Side-chain changes in a minibinder against a Salinibacterium DUF4166 protein

The site on this target, a DUF4166 domain-containing protein from Salinibacterium, posed a problem of mixed chemistry. It was built mostly from aliphatic and aromatic residues, with arginines among them, so a binder had to accommodate both groups that avoid water and charges that are costly to remove from it. All structures and effects described here were computed, and none was confirmed by experiment.

Target sequence: MTTSVYARALGDRFGMLHPELRRWFDSTTSVSGHGVFSEVGPRHRWLRPAFAAASRIGLLFAEQGRDVPFDVTMSPAGGNTVATRRVLHFATGSRVISDTTRVARGRLIDAHARGRLKVEMTPDVVDGALIVVSARARFMLGRCPCPVPSPRVQLRHAWDETREVHTIDVSVRVPVLGEVFGYRGHFVGPHA

Starting binder, a helical design of 64 residues: MSPAFEPLLAEFLAELREIRRRGRGSEEANREMSRVFMRYADGISDDDEEMVLFFEFLAFLSQR

The two are predicted to dock like this:
Amino acid sequence: MTTSVYARALGDRFGMLHPELRRWFDSTTSVSGHGVFSEVGPRHRWLRPAFAAASRIGLLFAEQGRDVPFDVTMSPAGGNTVATRRVLHFATGSRVISDTTRVARGRLIDAHARGRLKVEMTPDVVDGALIVVSARARFMLGRCPCPVPSPRVQLRHAWDETREVHTIDVSVRVPVLGEVFGYRGHFVGPHA
Amino acid sequence: MSPAFEPLLAEFLAELREIRRRGRGSEEANREMSRVFMRYADGISDDDEEMVLFFEFLAFLSQR
């Protein structure tokens, strides 16, 4: 029995997650869910061209929306890696976002932009919720990291007891401007 | 990376500094800087160069 990526990253703290989060994150097979993002996308309209450019290389997206339905799947992708695929159903068309998360020495390494961006993330558990915060980001230009300042990324994944749903809040913040990109909403799962 | 990218990046940042000097952080200045970003990004075909331009833009916007 292989231990999940998040169980290995959190160690003893994995047991402090709400039981429904443990059910989601402890799976050694694919889990899927469906939900709605109440808000999604760039936080400033004038930044949309920048995010449109980034989307061409597989990093984030420029679409903005409220009450955007989505599907999410987390699948094992190796002994220490999980792949996450999200499909957001905007009125203008569907957007697919993919990333992989690898565990190494108690930390999570998220890979975005087809491996060009790797973000070291620190997971923790607060009041039964999963909190994941970026620590370092590196751009892999070929085999060389590029020393570029990176935004702060935070993910909060929790269980809403009243609504019996997962909640998720992801923010990307930079100094001065605050949040420049984000998405927040809820979902139900796993479905199978 | 092409050998022309470092000078191009320097020109890009210089244009942004000029806009900031004139606009003092207004919404109009922000929209102008975004248009400059788009013009430079549209001239770049290398994914790594576009990535660097994007993050340098965010870094610039993160300064006063």
């Amino acid at each position: 029995m292989t231990t999940s990526v998040y169980a290995r990253a959190l160690g003893d703290r994995f047991g402090m997650l709400h039981p429904e989060l443990r059910r989601w994150f402890d799976s050694t097979t694919s889990v899927s869910g469906h939900g709605v993002f109440s808000e999604v996308g760039p936080r400033h309209r004038w930044l949309r061209p920048a995010f449109a450019a980034a989307s061409r290389i597989g990093l984030l997206f420029a679409e903005q929306g409220r009450d955007v339905p989505f599907d999410v799947t987390m699948s094992p992708a190796g002994g220490n890696t999980v792949a996450t695929r999200r499909v957001l159903h905007f009125a203008t068309g569907s957007r697919v976002i993919s990333d992989t998360t690898r565990v190494a020495r108690g930390r999570l390494i998220d890979a975005h932009a087809r491996g060009r961006l790797k973000v070291e993330m620190t997971p923790d558990v607060v009041d039964g919720a999963l909190i994941v915060v970026s620590a370092r980001a590196r751009f892999m230009l070929g085999r060389c990291p590029c020393p570029v300042p990176s935004p702060r990324v935070q993910l909060r994944h929790a269980w809403d007891e009243t609504r019996e749903v997962h909640t998720i809040d992801v923010s990307v913040r930079v100094p001065v401007l605050g949040e420049v990109f984000g998405y927040r909403g809820h979902f139900v799962g796993p479905h199978a | 990376m092409s050998p022309a990218f470092e000078p191009l990046l320097a020109e890009f940042l210089a244009e942004l500094r000029e806009i900031r000097r004139r606009g003092r952080g207004s919404e109009e200045a922000n929209r102008e800087m975004s248009r400059v970003f788009m013009r430079y990004a549209d001239g770049i075909s290398d994914d790594d160069e576009e990535m660097v331009l994007f993050f340098e833009f965010l870094a610039f916007l993160s300064q006063r």

Each variant was made from the best design up to that point, called the parent, and compared with it. Mutations always refer to the binder.

Variant 1. The predicted outcome of F57V was a greatly destabilized complex. In the parent, F57 on binder helix 3 lay against the target's A50. With valine there, the binder could not be placed reliably, so no new contacts could be read. A short, beta-branched side chain may have covered too little surface or supported the helix poorly. The parent was kept.

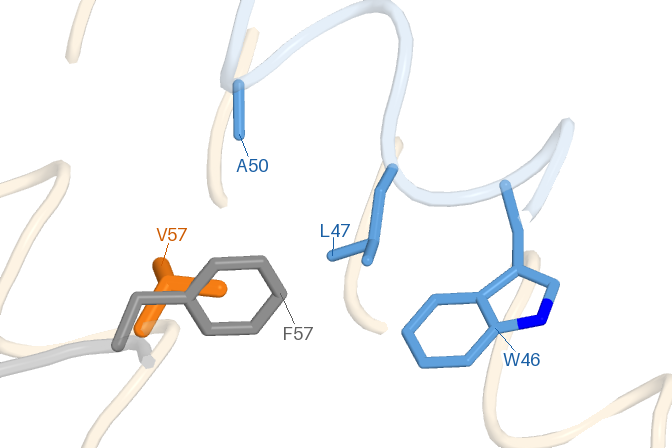
F57V beside target W46, L47 and A50, with the old side chain in gray, the new one in orange and target residues in blue. Each close-up shows one of several predicted models, with close polar atoms joined by dashes; the text follows the consensus of the predictions, so the two can differ.

Variant 2. Introduced into the parent, E27M+F37G+D47E+M51A produced a large loss in predicted binding. Binder F37 had covered target A50 and A53, binder D47 and M51 had both met target I57 and R116, and M51 had also reached target F139. Binder E27 had only grazed target W46. The variant had no dependable binding geometry and was dropped. Removing two large nonpolar side chains was a plausible cause, although no single mutation could be blamed.

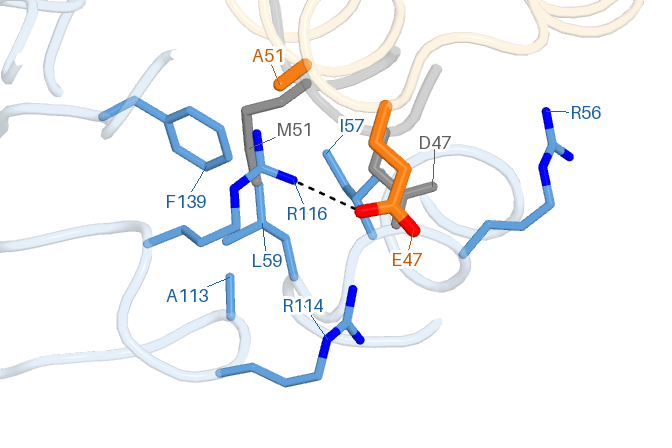
D47E and M51A, shown with target residues including I57, R116 and F139.

Variant 3. The bottom line on L58F was improved binding in the prediction. L58, on helix 3, had made no consistent contact with the target, whereas phenylalanine reached target L47, F51 and V180. Binder F37 also gained target P49, while binder F54 and F55 lost contact with target F51 and L59, respectively. The larger ring probably filled a hydrophobic space that leucine could not span. This variant became the parent.

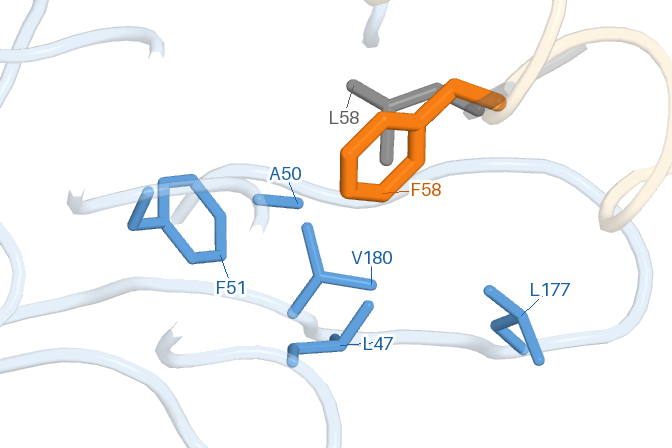
L58F among target L47, A50, F51, L177 and V180.

Variant 4. F54Y was predicted to weaken affinity for the target severely. F54, on helix 3, had rested against target A50, A54 and L59, and the tyrosine variant gave no trustworthy arrangement of the complex. Since the only addition was a hydroxyl, the likely explanation was that this nonpolar patch offered it neither room nor a hydrogen-bond partner. F54 was retained.

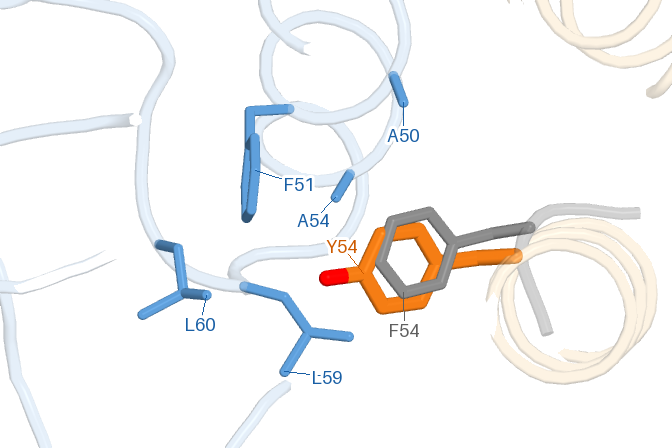
F54Y with target A50, F51, A54, L59 and L60.

Variant 5. The outcome of E50L was a more stable modelled complex. E50, on helix 3, had touched target A53 and formed a salt bridge with target R56. Leucine gave up the charge pair and packed against both residues. Elsewhere, binder A41 and I44 gained backbone hydrogen bonds to target R56. Leucine may have suited the alanine methyl and the arginine's hydrocarbon stem while freeing the arginine for other partners. E50L was carried forward.

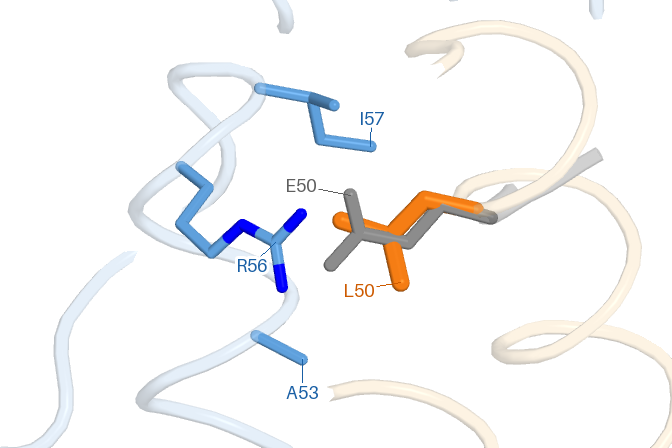
E50L next to target A53, R56 and I57.

Variant 6. Placed in the parent, R31H produced no net change in computed binding. On helix 2, the arginine had been at the margin of target W46, and histidine settled against that tryptophan. The added ring contact apparently counted for little, and the mutation was not kept.

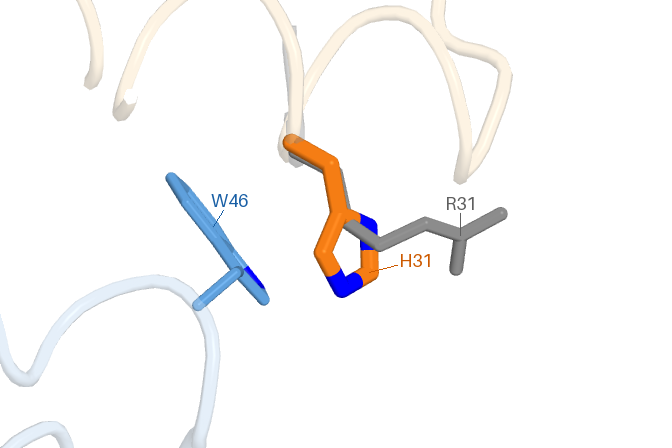
R31H alongside target W46.

Variant 7. For F12L+M33Q+M38E+M51L, the bottom line was better predicted binding. Binder positions 12, on helix 1, and 33, on helix 2, had no lasting target contact before or after. E38 lay on target P49 as methionine had, and L51 kept the methionine's partners, target I57, R116 and F139. The contacts therefore did not explain the gain, and no one mutation could be credited. All four passed into the new parent.

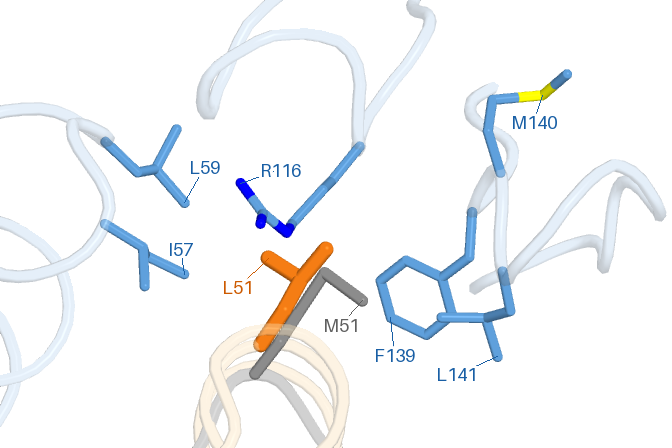
M51L with target residues including I57, R116 and F139.

Variant 8. E38M+D42R+L51A+F55Y sharply weakened predicted affinity. Alanine at binder position 51 kept target F139 but lost I57 and R116. Tyrosine at 55 lost target L117 while gaining packing on target P49 and a hydrogen bond to its backbone. Position 38 stayed on target P49, and position 42 lost its faint contact with target R56. Reduced nonpolar coverage may have outweighed the new hydrogen bond, and R42 may also have been repelled by the target arginine. The set was discarded.

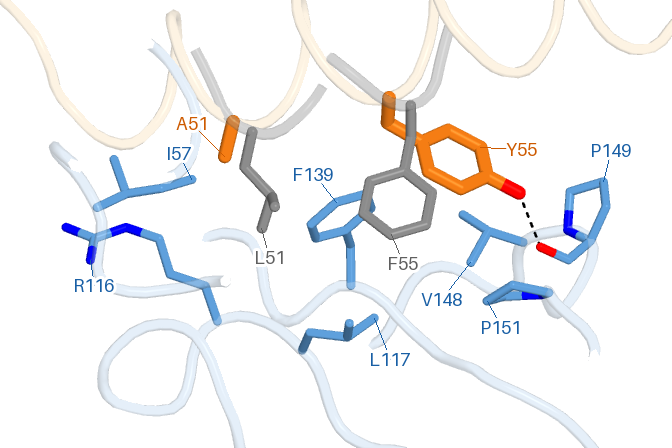
F55Y and L51A with target residues including I57, R116, L117, F139 and P149.

Variant 9. The computed outcome of D47E was a complex of essentially unchanged stability. Both acids, early in helix 3, packed against target I57 and R116 and paired with the charge of R116. Glutamate added a salt bridge to target R114, perhaps too exposed to water to bring a benefit. D47 stayed. Although the parent differed, the result suggested that the other mutations accounted for the loss in variant 2.

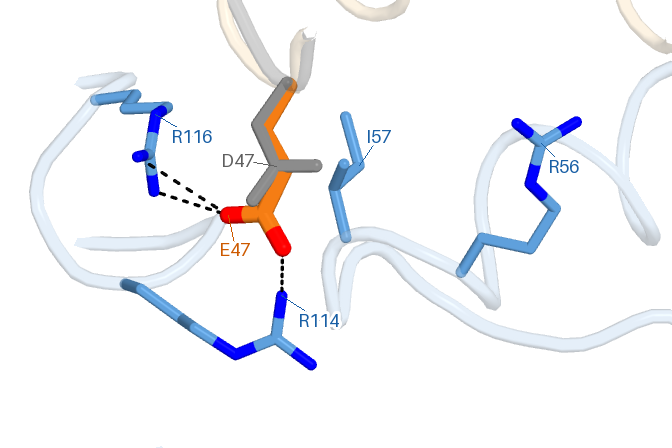
D47E near target R56, I57, R114 and R116.

Variant 10. Introduced together, N30Q+I44A+D48E+L61V produced a large loss in modelled binding. Binder position 48 traded its salt bridge with target R116 for a hydrogen bond to the backbone of target G142. Loop position 44 lost its backbone hydrogen bond to target R56, and V61 kept target W46 but fell short of L177. Binder F55 and F58 also lost target V148 and L177, respectively. New polar contacts, from binder Q30 to target W46 and binder D42 to target R56, seemingly could not offset these scattered losses. The parent stood.

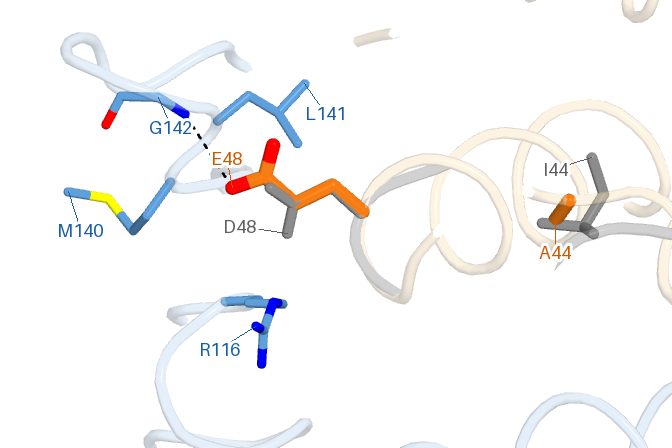
D48E and I44A, shown with target R116, M140, L141 and G142.

Variant 11. The bottom line on D42L was that predicted binding was unaffected. Aspartate and leucine at this helix 2 position each only brushed target R56. The side chain was probably too peripheral for removal of its charge to matter, and D42 remained.

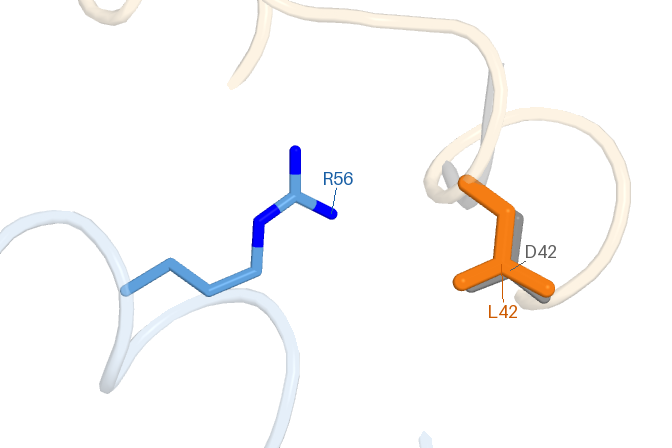
D42L beside target R56.

Variant 12. L50N weakened the affinity expected for the target. Leucine had packed against target A53 and R56, whereas asparagine made only glancing contact with target A53, A54 and R56. Together with variant 5, this suggested that nonpolar packing was what helped here, since both a charged and a neutral polar residue fared worse than leucine. L50 was kept.

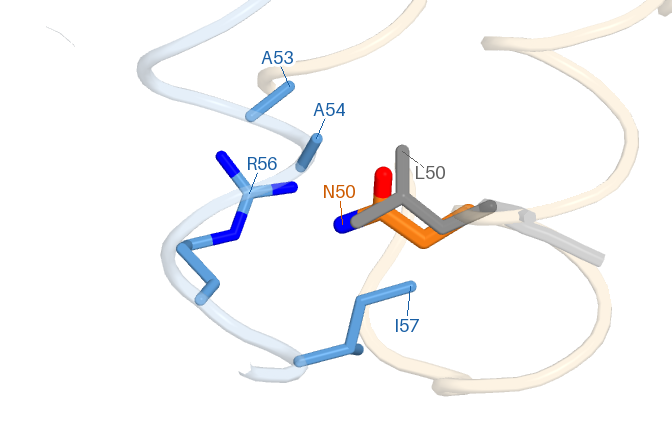
L50N with target A53, A54, R56 and I57.

Variant 13. The outcome of F37K+L50I+F57L+F58L was strong destabilization of the predicted complex. Binder F58 had engaged target L47, A50, F51, L177 and V180, but leucine merely skimmed part of that patch. K37 met target P49 in place of A50 and A53, I50 exchanged target A53 for I57, and L57 still touched target A50. Binder N30 and S34 both lost their hold on target W46. The reversal at position 58 probably contributed, given variant 3, but the shares of the other mutations were unresolved. None was adopted.

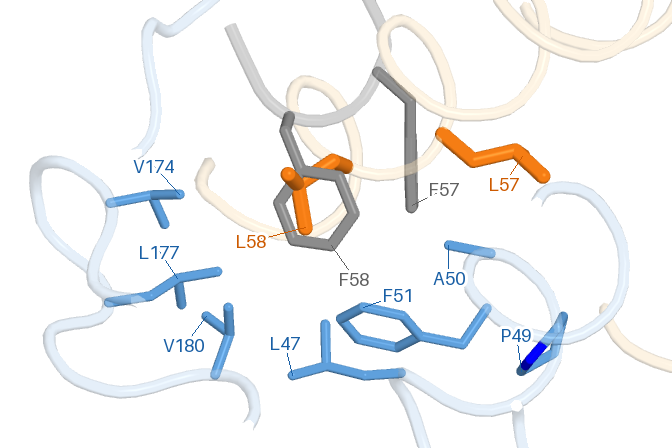
F58L and F57L with target residues including L47, A50, F51, L177 and V180.

Variant 14. Added to the parent, F37A+E38D+D48S+V52L produced a steep loss in computed binding. On helix 2, F37 had covered target A50 and A53, and E38 target P49. On helix 3, D48 had paired with target R116, and V52 had rested on target F139 and L141. No reliable complex emerged, and the variant was set aside. Losing an aromatic ring and a salt-bridging acid at once may have loosened both helices from the target.

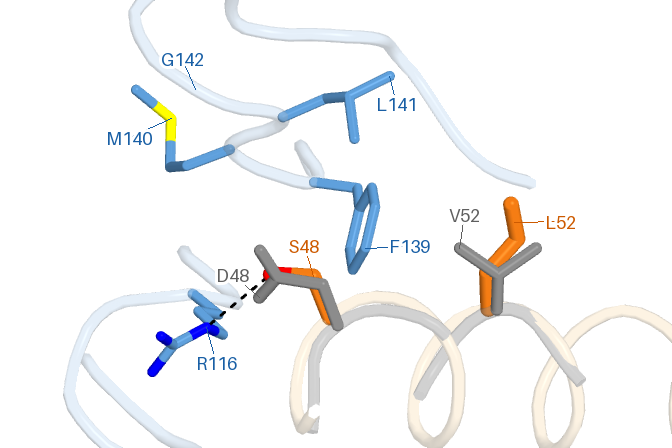
D48S and V52L near target R116, F139, M140, L141 and G142.

Variant 15. For I44Q+D48E+F58H+A59D, the bottom line was much poorer predicted binding. In the parent, I44 had made a backbone hydrogen bond to target R56, D48 had paired with target R116, F58 had occupied the patch around target F51, and A59 had just reached target P149. The variant's placement was too uncertain to assign contacts. Putting histidine and aspartate beside nonpolar surface was one plausible cost, though neither was tested alone. The parent was retained.

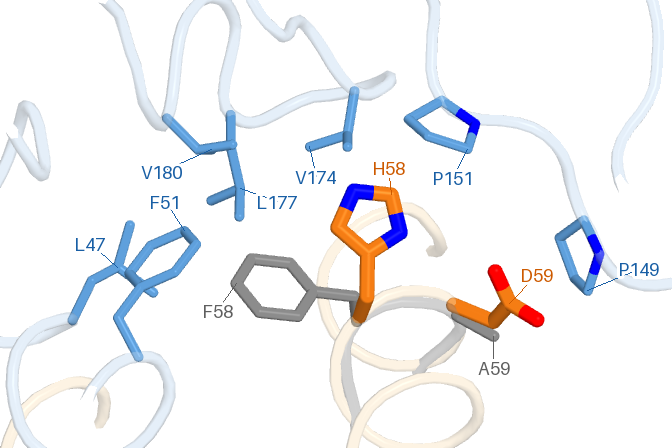
F58H and A59D, with the variant laid onto the parent's pose, near target residues including L47, F51, P149 and L177.

Variant 16. P7E was predicted to leave affinity about as it was. Neither proline nor glutamate at this helix 1 position made a persistent contact with the target, which probably explained the indifference to so different a side chain. The mutation was not carried forward.

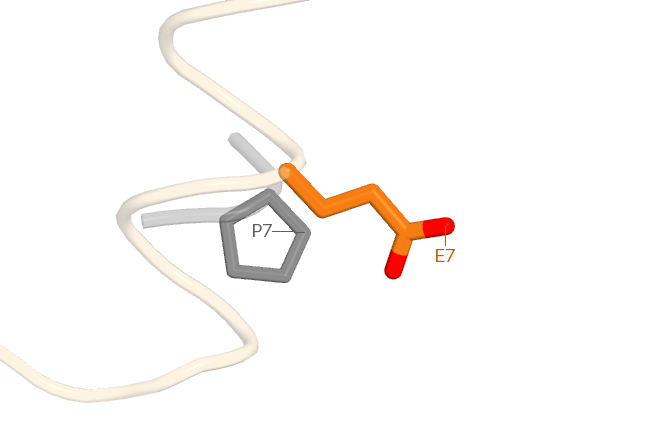
P7E, with no target residue close enough to be drawn.

Variant 17. The modelled outcome of E38P was a less stable complex. Proline still lay against target P49, as glutamate had, but the neighbouring binder F37 lost target A53. Proline lacks the amide hydrogen used in helical hydrogen bonding, so it may have distorted helix 2 and shifted that ring. E38 was kept.

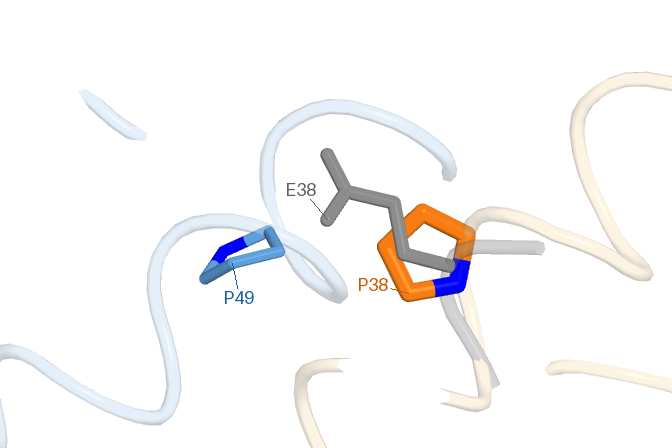
E38P next to target P49.

The best design overall was variant 7, which carried F12L+M33Q+M38E+E50L+M51L+L58F relative to the start. It was predicted to bind far better than the starting design, and its interface was modelled with confidence.

Final sequence: MSPAFEPLLAELLAELREIRRRGRGSEEANREQSRVFERYADGISDDDELLVLFFEFFAFLSQR

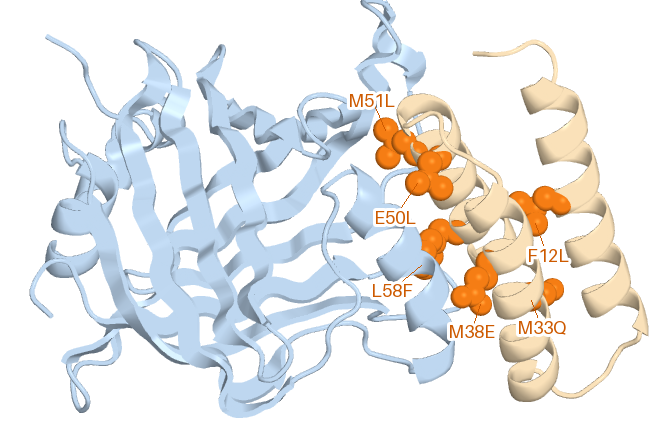
The whole final complex, with the target in pale blue, the binder in pale orange and side chains that differ from the start as orange spheres.

For this target, the predictions favored a broad nonpolar face on binder helix 3. Single mutations gave the firmest evidence, supporting phenylalanine at 58 for the patch around target L47, F51 and V180, phenylalanine at 54 and 57 around target A50, and leucine at 50 against target A53 and R56. Binder L51, V52, F55 and L61 extended that face, and F37 joined it from helix 2, although these positions were changed only in combination.

The favored design bordered this face with polar contacts: binder D47 and D48 paired with target R116, A41 and I44 made backbone hydrogen bonds to target R56, and S34 and S62 bonded to the target backbone at W46 and P175. An extra salt bridge or ring contact at the edge brought no predicted gain. The changes to avoid were a hydroxyl on the ring at 54, valine at 57, leucine at 58, a polar residue at 50, proline at 38, and combinations that shrank the nonpolar face or made it more polar.